D55 is the residue to notice first at this site: an acid on a target helix, in a neighbourhood rich in lysine, with K60 and K65 close by in sequence. The target is an arsenate reductase of the glutaredoxin type from Flavobacteriales, and the binder is an antibody Fv with a heavy chain (HC) and a light chain (LC). At the start, HC R101 forms a salt bridge with target D55 and HC D52 forms one with target K60, while LC F30 packs among K43, L46, N47, P53, D75 and I79. All structures and effects here come from a structure prediction model, and no experiment has confirmed them.

Each trial mutates the parent sequence, meaning the best design so far. Residues are numbered sequentially along each chain.

Target: MIQIYHNPKCSKSRCALEHLKNTDKEYEVIDYLKKGVTTDELKSLLNKLQMQPIDLVRTKEAIWKELYQGKTLTDEEVIAAMVAHPQLIQRPIVVEGDKARIER

Starting design, the first parent sequence: VH: QVQLVQSGAEVKKPGSSVKVSCKASGYTEDIPYINWVRQAPGQGLEWMGRVDPDDGGTDYAEKFKKRVTITADKSTSTAYMELSSLRSEDTAVYYCARFARGPYYGDYWGQGTLVTVSS VL: EIVLTQSPDFQSVTPKEKVTITCSANSAVFFIYWYQQKPDQSPKLWVHGNTNLESGVPSRFSGSGSGTDFTLTINSLEAEDAATYYCHHPWNGGSTFGGGTKVEIK

Here is the predicted structure of the unmutated complex.
């Protein structure tokens, strides 16, 4: 079962989903902007991606610059920021088993 | 592949400034900070600051904040680090680098630029 | 500010013996990276994500740890392993390197 963390307003996310639709593989679309993500879910994604929490953040977002730019944040606080503001999460994320990647 | 090529070694007098360039060639990633790290002879790695080439945003280490200016020229894929009011303690090899961001984003370092500040 | 403290600063080790290098953070970090640097060379990424060896890194190297305490181990030192090793953590305001551990062959 493949999972795609999908943002329909993102062209790369739409492209990744279209590729999955054209395969024989079973997949699930996760609308993380509507459902949100939990702290545990995000930690699981980070481990599968092998990424630092800050590296998963879209730091060019206005809300990041407004609320967090210039602050020293622990990794837990960075994770909490993405939980509070899911638009900060890099997308799309494709999860396959114990591995994950960001499609570009 | 991706390469970071720095300008050549420089000899400077105390009180002057130095500007080191770092040109990226090959495939460059979407959101790569260019970082500057220095290493004095026999000493460890010391992060100085970084620039986002896309929007020019910078972060500086507190130690260097008043003396360093880091810039980028997106059209030439080149970052610059300028250190002013040089002292003998600023004698070091200066590196530019793009740090790894997970297994998908590679780790790339320039060859280093020796700056010698004669006392 | 995130601070990384490495220990020891220096080790002189008999060939084939075990090398242990520690890195302690002043607050919990999710991942640290390890770099190897030989004289007159740029640092090379050696271990990413606490435990994952970079391509070409010999299996005698291992990384471990979580939270605030991380370890790089060489289980049987070879001559080509003599180098200085640095831990590294990027954070939202910049990056931090540990002070380094120089490893020499005795």
């Amino acid at each position: 079962m493949i999972q795609i963390y999908h943002n329909p307003k993102c062209s790369k996310s739409r492209c990744a989903l279209e590729h999955l639709k054209n395969t024989d593989k079973e997949y699930e679309v996760i609308d993380y902007l509507k459902k949100g993500v939990t702290t545990d879910e995000l930690k699981s994604l980070l481990n599968k991606l092998q990424m630092q929490p800050i590296d998963l953040v879209r730091t060019k977002e206005a809300i990041w610059k407004e609320l967090y730019q210039g602050k020293t944040l622990t990794d837990e606080e960075v994770i909490a920021a993405m939980v509070a503001h899911p638009q900060l999460i890099q997308r799309p994320i494709v999860v396959e088993g114990d591995k994950a990647r960001i499609e570009r | 592949q991706v390469q970071l090529v720095q300008s050549g070694a420089e000899v400077k007098k105390p009180g002057s400034s130095v500007k080191v360039s770092c040109k990226a060639s090959g495939y460059t990633e979407d959101i790569p900070y260019i970082n500057w790290v220095r290493q004095a002879p026999g000493q460890g790695l010391e992060w100085m600051g970084r620039v986002d080439p896309d929007d020019g945003g910078t972060d500086y280490a507190e130690k260097f904040k008043k003396r360093v200016t880091i810039t980028a020229d997106k059209s030439t894929s080149t970052a610059y680090m300028e250190l002013s009011s040089l002292r003998s303690e600023d004698t070091a090899v200066y590196y530019c680098a793009r740090f790894a961001r997970g297994p998908y984003y590679g780790d790339y370092w320039g060859q280093g630029t020796l700056v010698t500040v004669s006392s | 500010e995130i601070v990384l403290t490495q220990s020891p600063d220096f080790q002189s080790v008999t060939p084939k013996e075990k090398v242990t290098i520690t890195c302690s953070a002043n607050s919990a970090v999710f991942f640290i990276y390890w770099y190897q640097q030989k004289p007159d060379q740029s640092p090379k990424l050696w271990v990413h994500g606490n435990t994952n060896l970079e391509s070409g890194v010999p299996s005698r190297f291992s990384g471990s740890g979580s939270g605030t305490d991380f370890t790089l181990t060489i289980n049987s030192l070879e001559a080509e392993d003599a180098a200085t090793y640095y831990c590294h953590h990027p954070w939202n305001g910049g990056s931090t390197f540990g002070g380094g551990t120089k490893v020499e062959i005795k």

Problem: What happens when CDR-H3 gains bulk and CDR-L3 gains charge? Trial 1 combines HC G102L with LC N92R. G102 only grazes target Q50, M51 and D55. N92 packs on I54 and L73, and its side chain H-bonds the backbone of K71 and L73.

Solution: The modelled interface deteriorates sharply, and the parent sequence stays. Neither new residue settles into a reliable position, so there are no new contacts to read. One plausible factor is that R92 brings positive charge close to target K71, though L102 may matter as much.

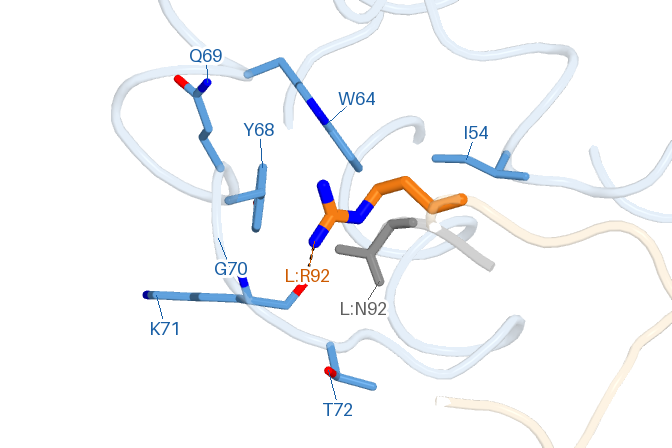
LC N92R beside target I54, W64, Y68, Q69, G70, K71 and T72, with the old side chain in gray, the new one in orange and the target in blue. The close-ups each come from a single predicted structure, whose polar contacts are dashed; the text goes by what most predictions agree on, which may be fewer bonds.

Problem: Can the same light-chain position be greasy instead? Trial 2 pairs LC N92I with HC Y105N. In the parent sequence, N92 makes the contacts just described, and Y105 in CDR-H3 packs on and H-bonds target R104.

Solution: The pair is predicted to diminish binding, so the parent sequence is kept. Again the model finds no dependable placement for either residue. Isoleucine's side chain cannot form the H-bonds that asparagine made, which probably hurts, but the share owed to Y105N is unknown.

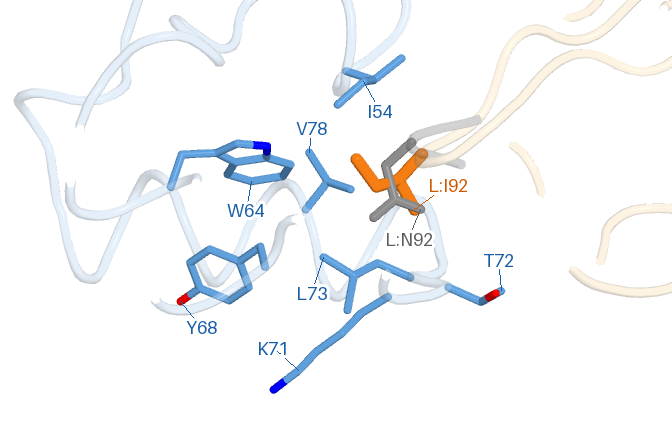
LC N92I beside target I54, W64, Y68, K71, T72, L73 and V78.

Problem: What if CDR-L3 becomes smaller? Trial 3 makes two neighbouring mutations, LC W91G and LC N92S. W91 packs on target T72, and N92 still bonds to the backbone of K71 and L73.

Solution: The complex is predicted to be strongly stabilized, and this design becomes the parent sequence. S92 packs on I54 and keeps the side-chain H-bond to the backbone of L73, G91 has only a faint contact with I54, and LC H89 gains an H-bond to D75. Serine may suit the spot because it is compact yet still polar. The two mutations are not separated.

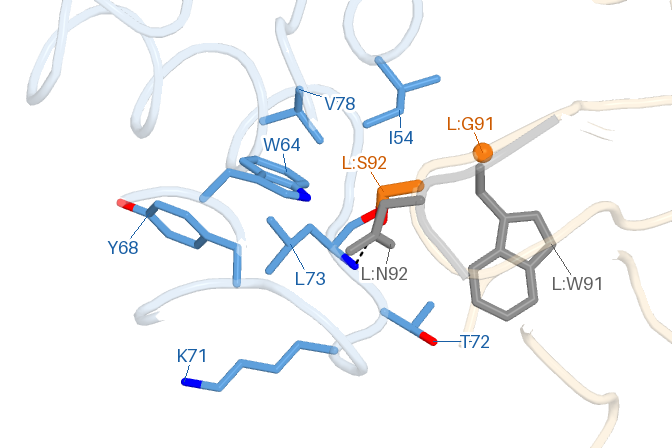
LC N92S and W91G beside target I54, W64, Y68, K71, T72, L73 and V78.

Problem: Can four changes spread over both chains add up? Trial 4 makes HC D54L, HC Y104W, LC F30Y and LC Y33Q. D54 lies near target K60. Y104 packs on I102 and R104, with a side-chain H-bond to the backbone of I102. F30 packs on K43, L46, N47, P53 and I79, and Y33 only brushes Q52.

Solution: Binding is predicted to weaken greatly, and the parent sequence is unchanged. Yet L54 packs on K60, W104 reaches M51 as well as I102 and R104, and Y30 keeps much of its packing while losing L46 and N47. These contacts do not explain so large a drop, and no single mutation can be blamed.

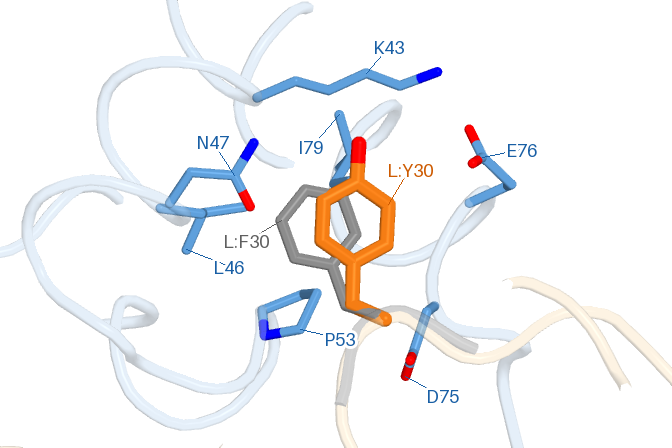
LC F30Y beside target K43, L46, N47, P53, D75, E76 and I79.

Problem: Does the site respond to an added acid and a lost proline? Trial 5 joins HC G57E, at a position without a steady target contact, to LC P90G, where the proline packs on target Q52.

Solution: The modelled interaction is essentially unchanged, so the parent sequence remains. E57 H-bonds Q69, the backbone of G90 H-bonds Q52, and HC Y105 bonds to R104. Against that, HC Y104 loses its packing on I102 and R104, and LC F31 loses its backbone bond to Q52. Gains and losses may simply offset each other.

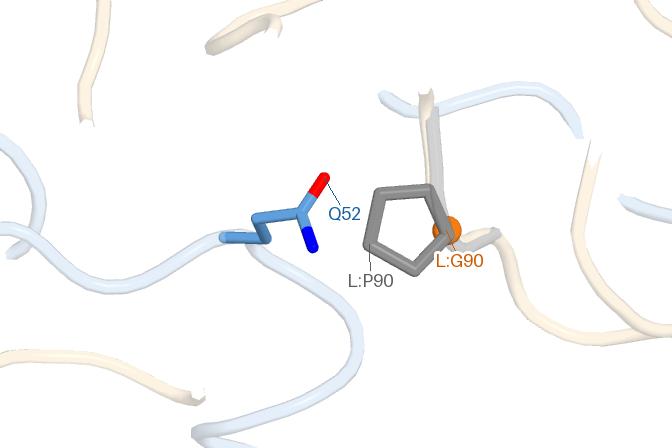
LC P90G beside target Q52.

Problem: How do an added hydroxyl and a rigid ring fare in the light chain? Trial 6 combines LC F30Y with LC S92P. F30 sits in its pocket of K43, L46, N47, P53 and I79, and S92 packs on I54 and H-bonds the backbone of L73.

Solution: The modelled interface gets much worse, and the parent sequence stands. Neither replacement is placed with confidence. Proline has no hydroxyl with which to replace serine's H-bond, a likely cost, though F30Y may contribute too.

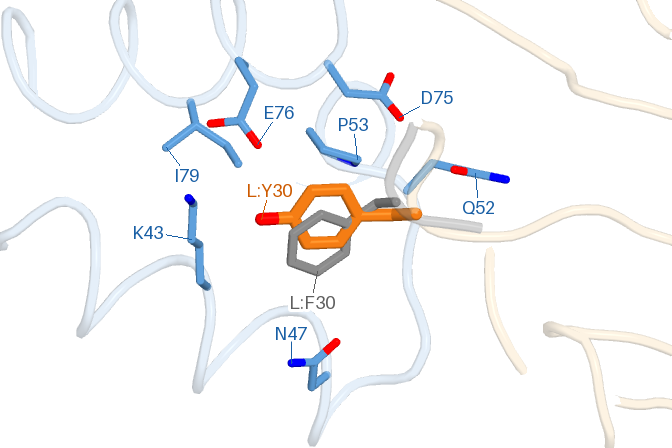
LC F30Y beside target K43, N47, Q52, P53, D75, E76 and I79.

Problem: How much do two charged side chains matter? Trial 7 makes HC D55G and HC R101G. HC D55, in CDR-H2, forms a salt bridge with target K60. HC R101 packs on target D55 and pairs with its charge.

Solution: The mutations are predicted to destabilize the complex, and the parent sequence is retained. G55 has no steady contact and G101 only skims target D55. Losing two pairs of opposite charges is a reasonable explanation, without saying which counts for more.

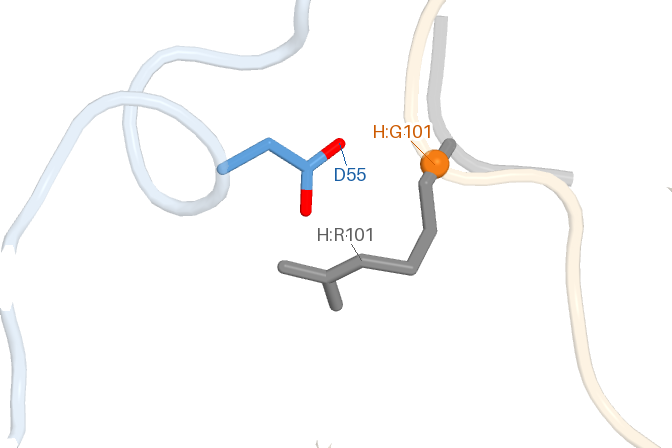
HC R101G beside target D55.

Problem: Can the binder trade aromatic bulk for flexibility and polarity? Trial 8 makes HC Y104G, LC F31M, LC P90G and LC G93N. Y104 packs on I102 and R104, F31 on Q50, M51 and Q52, and P90 on Q52, while G93 merely approaches T72.

Solution: The modelled interaction gets stronger, and this design is the new parent sequence. G104 loses its contacts, but M31 still packs on Q50, M51 and Q52, and the backbone of G90 bonds to Q52. N93 packs on G70, K71 and T72, and its side chain H-bonds T72 and the backbone of G70. That polar side chain plausibly helps in a polar loop, although the four effects cannot be untangled.

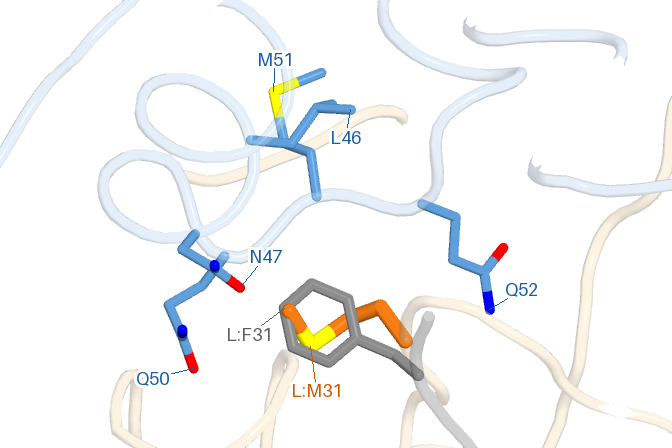
LC F31M beside target L46, N47, Q50, M51 and Q52.

Problem: Do residues at the edge of the interface matter? Trial 9 trims LC I32V and LC E54A. I32 has a marginal contact with target Q52, and E54 has no steady one.

Solution: Binding is predicted to strengthen, and the parent sequence now carries both mutations. V32 and A54 touch the target no more than their predecessors did, while HC Y105 loses an H-bond to Q90 and M31 loses its packing on Q52. The contacts leave this gain unexplained.

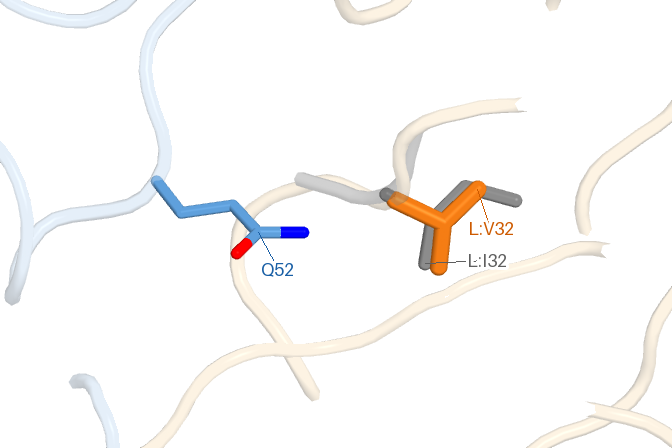
LC I32V beside target Q52.

Problem: Does the heavy chain need its tyrosine at R104? Trial 10 tests HC Y105I, where Y105 packs on that arginine, together with HC P32H, where P32 lightly meets T59 and K60.

Solution: There is no real change in predicted binding, and the parent sequence is not replaced. I105 still packs on R104, H32 stays near T59, and LC N93 loses its packing on G70. A bulky aliphatic side chain may cover the arginine about as well as the ring does.

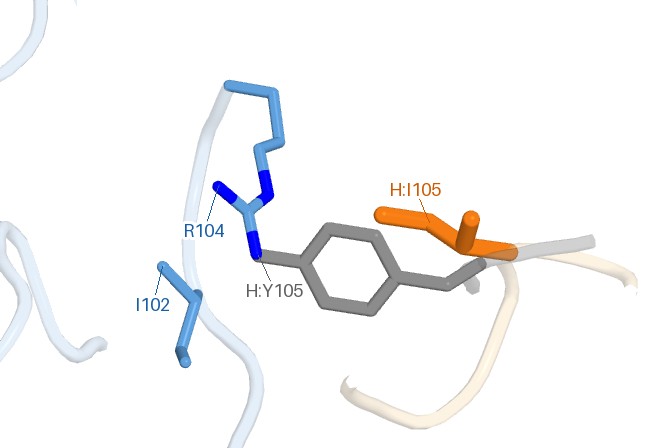
HC Y105I beside target I102 and R104.

Problem: Can K60 do without the acid facing it? Trial 11 sets HC D52L beside LC F30Y. D52 forms a salt bridge with target K60, and F30 packs on K43, L46, N47, P53, D75 and I79.

Solution: The complex is predicted to be heavily destabilized, so the parent sequence holds. L52 hardly meets K60. Y30 keeps most of its packing and adds a side-chain H-bond to the backbone of K43, but loses N47. The missing negative charge opposite K60 is a likely cause, with F30Y a possible partner in the loss.

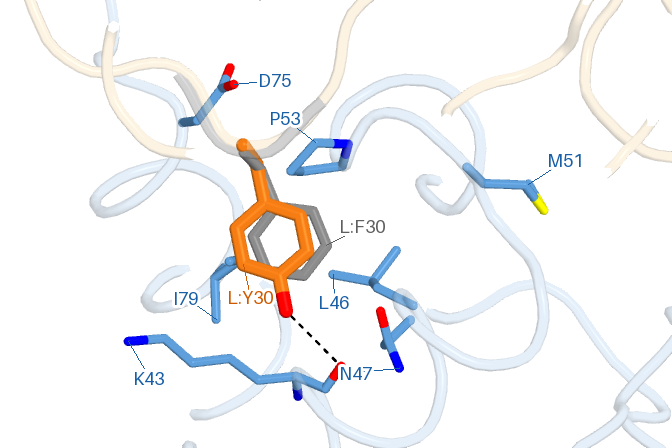
LC F30Y beside target K43, L46, N47, M51, P53, D75 and I79.

Problem: What if two acids and a hydroxyl go at once? Trial 12 makes HC D52V, HC D55W, LC V29T and LC Y33F. D52 pairs with K60 and HC D55 with K65. V29 grazes D75. Y33 packs on M51 and Q52, and its side chain H-bonds target D55 and the backbone of Q52.

Solution: The modelled interface deteriorates severely, and the parent sequence survives. The binder shifts on the target: V52 packs on T59, W55 on K65 and Y68, and F33 on Q52 alone, while F30 loses K43 and N47. The loss of acids facing lysines fits the result, but four mutations and a moved pose prevent a finer verdict.

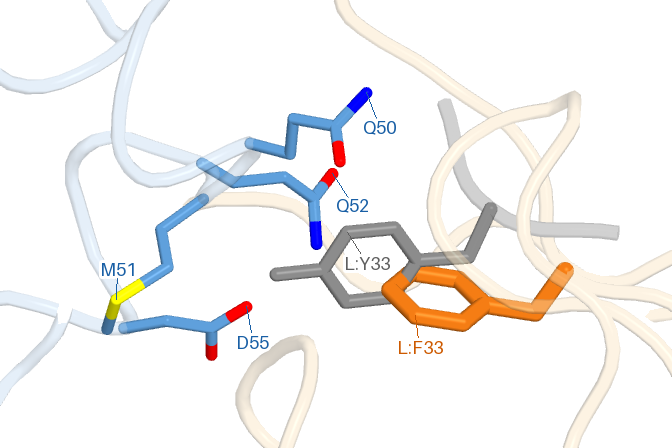
LC Y33F beside target Q50, M51, Q52 and D55.

Problem: Are the outer acids of the heavy chain useful? Trial 13 makes HC D30A and HC D54F. D30, in CDR-H1, forms a salt bridge with target R104, and D54 forms one with K60.

Solution: Binding is predicted to weaken, and the parent sequence is kept. A30 has no steady contact and F54 only nears K60. Neither new side chain can pair with a positive charge, which probably explains at least part of the loss.

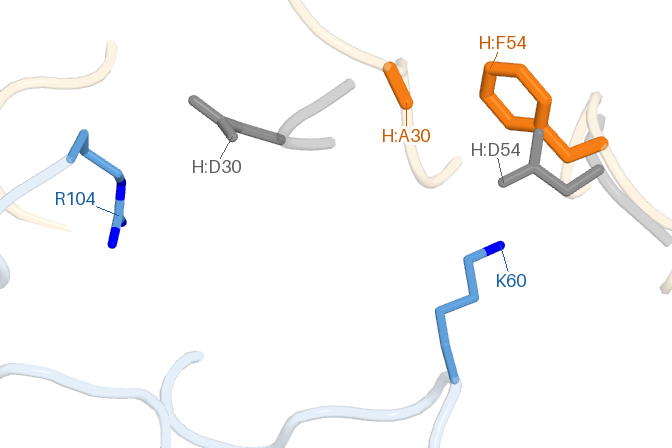
HC D54F and D30A beside target K60 and R104.

Problem: Can a long basic residue make up for a lost asparagine? Trial 14 pairs LC T51R with LC N93G. T51 H-bonds Q50 through both backbone and side chain. N93 packs on G70, K71 and T72, with side-chain H-bonds to T72 and the backbone of G70.

Solution: The predicted interaction holds level, and the parent sequence stays. R51 packs on Q50, keeps the backbone bond there, and reaches the backbone of N47 and D98 with its side chain. G93 retains only slight contacts with K71 and T72. The arginine's new bonds may compensate for those lost.

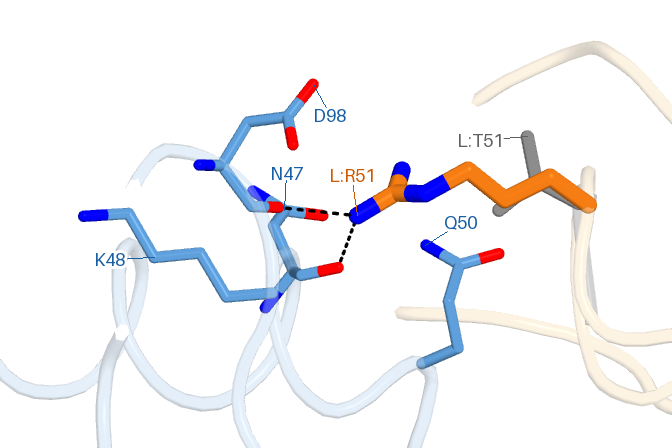
LC T51R beside target N47, K48, Q50 and D98.

Problem: Is methionine at LC 31 interchangeable with phenylalanine? Trial 15 makes LC M31F, again with LC N93G. M31 packs on Q50 and M51, and its backbone bonds to Q52. N93 holds the G70 to T72 loop as before.

Solution: The mutations are predicted to diminish binding greatly, and the parent sequence is unchanged. F31 packs on N47, Q50 and M51 but loses the backbone bond, and nearby Y33 loses its packing on M51 and its H-bonds to Q52 and D55. The stiffer aromatic ring may disturb this patch, while N93G remains a possible contributor.

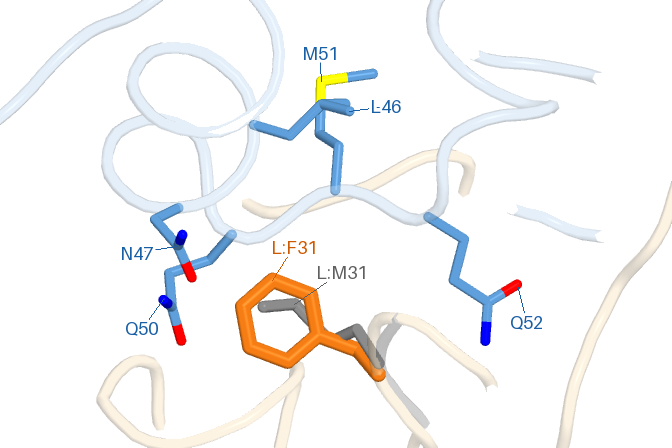
LC M31F beside target L46, N47, Q50, M51 and Q52.

Problem: Can a small polar residue stand in for a CDR-H3 proline? Trial 16 makes HC P103S and LC V29S. P103 packs on L49, Q50 and M51, and V29 barely reaches D75.

Solution: The modelled interaction becomes far weaker, and the parent sequence remains. S103 H-bonds target D55 through both backbone and side chain, but the packing is gone and the pose shifts. HC D55 switches from K65 to K60, and HC D54 loses K60. Serine offers less nonpolar surface than proline, a plausible cost here.

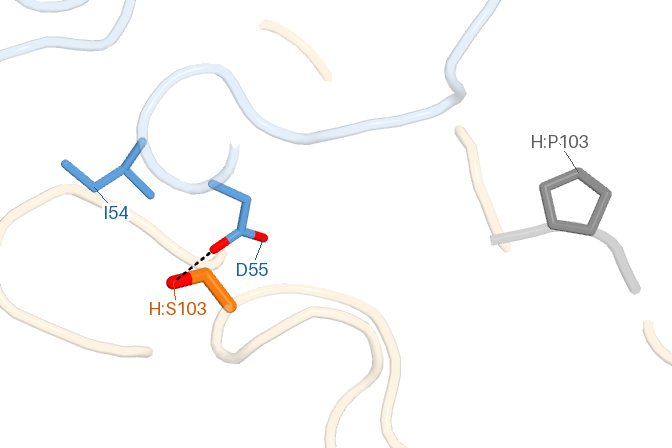
HC P103S beside target I54 and D55, with the old binder laid onto the new pose.

Problem: Does the light chain tolerate larger residues in several places together? Trial 17 makes LC M31F, G91W, S92N and N93G. M31 and N93 have the contacts given above, G91 skirts I54, and S92 packs on W64 and L73 and H-bonds the backbone of K71 and L73.

Solution: The complex is predicted to be much less stable, and the parent sequence is retained. N92 keeps S92's contacts and adds I54, but W91 makes only weak contacts and G93 none that last. F30 loses its packing on D75, Y33 its packing on M51, and H89 its bond to D75. Added bulk may strain the loop, though the set cannot be divided.

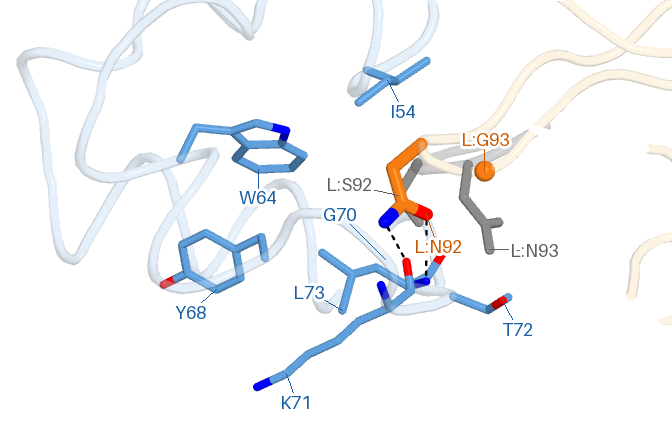
LC S92N and N93G beside target I54, W64, Y68, G70, K71, T72 and L73.

The overall best is the design from trial 9, predicted to bind far better than the start.

Final design: VH: QVQLVQSGAEVKKPGSSVKVSCKASGYTEDIPYINWVRQAPGQGLEWMGRVDPDDGGTDYAEKFKKRVTITADKSTSTAYMELSSLRSEDTAVYYCARFARGPGYGDYWGQGTLVTVSS VL: EIVLTQSPDFQSVTPKEKVTITCSANSAVFMVYWYQQKPDQSPKLWVHGNTNLASGVPSRFSGSGSGTDFTLTINSLEAEDAATYYCHHGGSNGSTFGGGTKVEIK

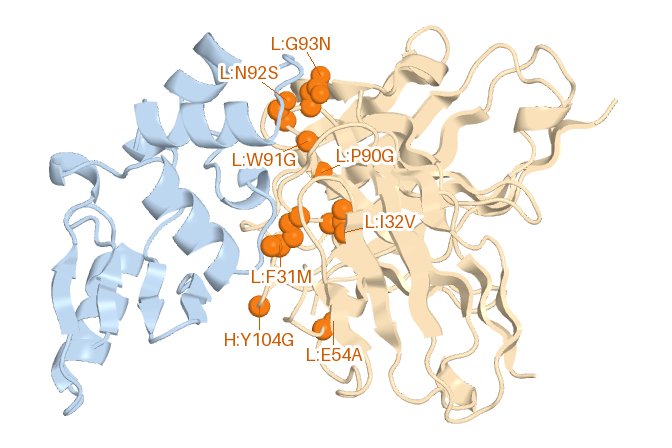
The whole final complex, with the target in pale blue, the binder in pale orange and the side chains that differ from the start as orange spheres.

What the predictions favor is a heavy chain rich in acids. D52 and D54 face target K60, D55 faces K65 and D30 faces R104, and every trial that replaces one of them with an uncharged residue loses ground, always alongside other mutations. R101 suits target D55, P103 supplies packing on L49, Q50 and M51, and position 105 accepts tyrosine or isoleucine over R104.

On the light chain, the predictions favor phenylalanine at 30 for the pocket around K43, P53 and I79; tyrosine there appears only in losing combinations. They favor methionine at 31 and tyrosine at 33 around Q50 to Q52. Where CDR-L3 meets K71 to L73, they favor a small polar serine at 92 beside glycine at 91, and advise against arginine, isoleucine or proline at 92. Asparagine at 93 makes good contacts but looks replaceable when R51 is present. Since most mutations were tested in company, these are leanings to test one at a time, not settled rules.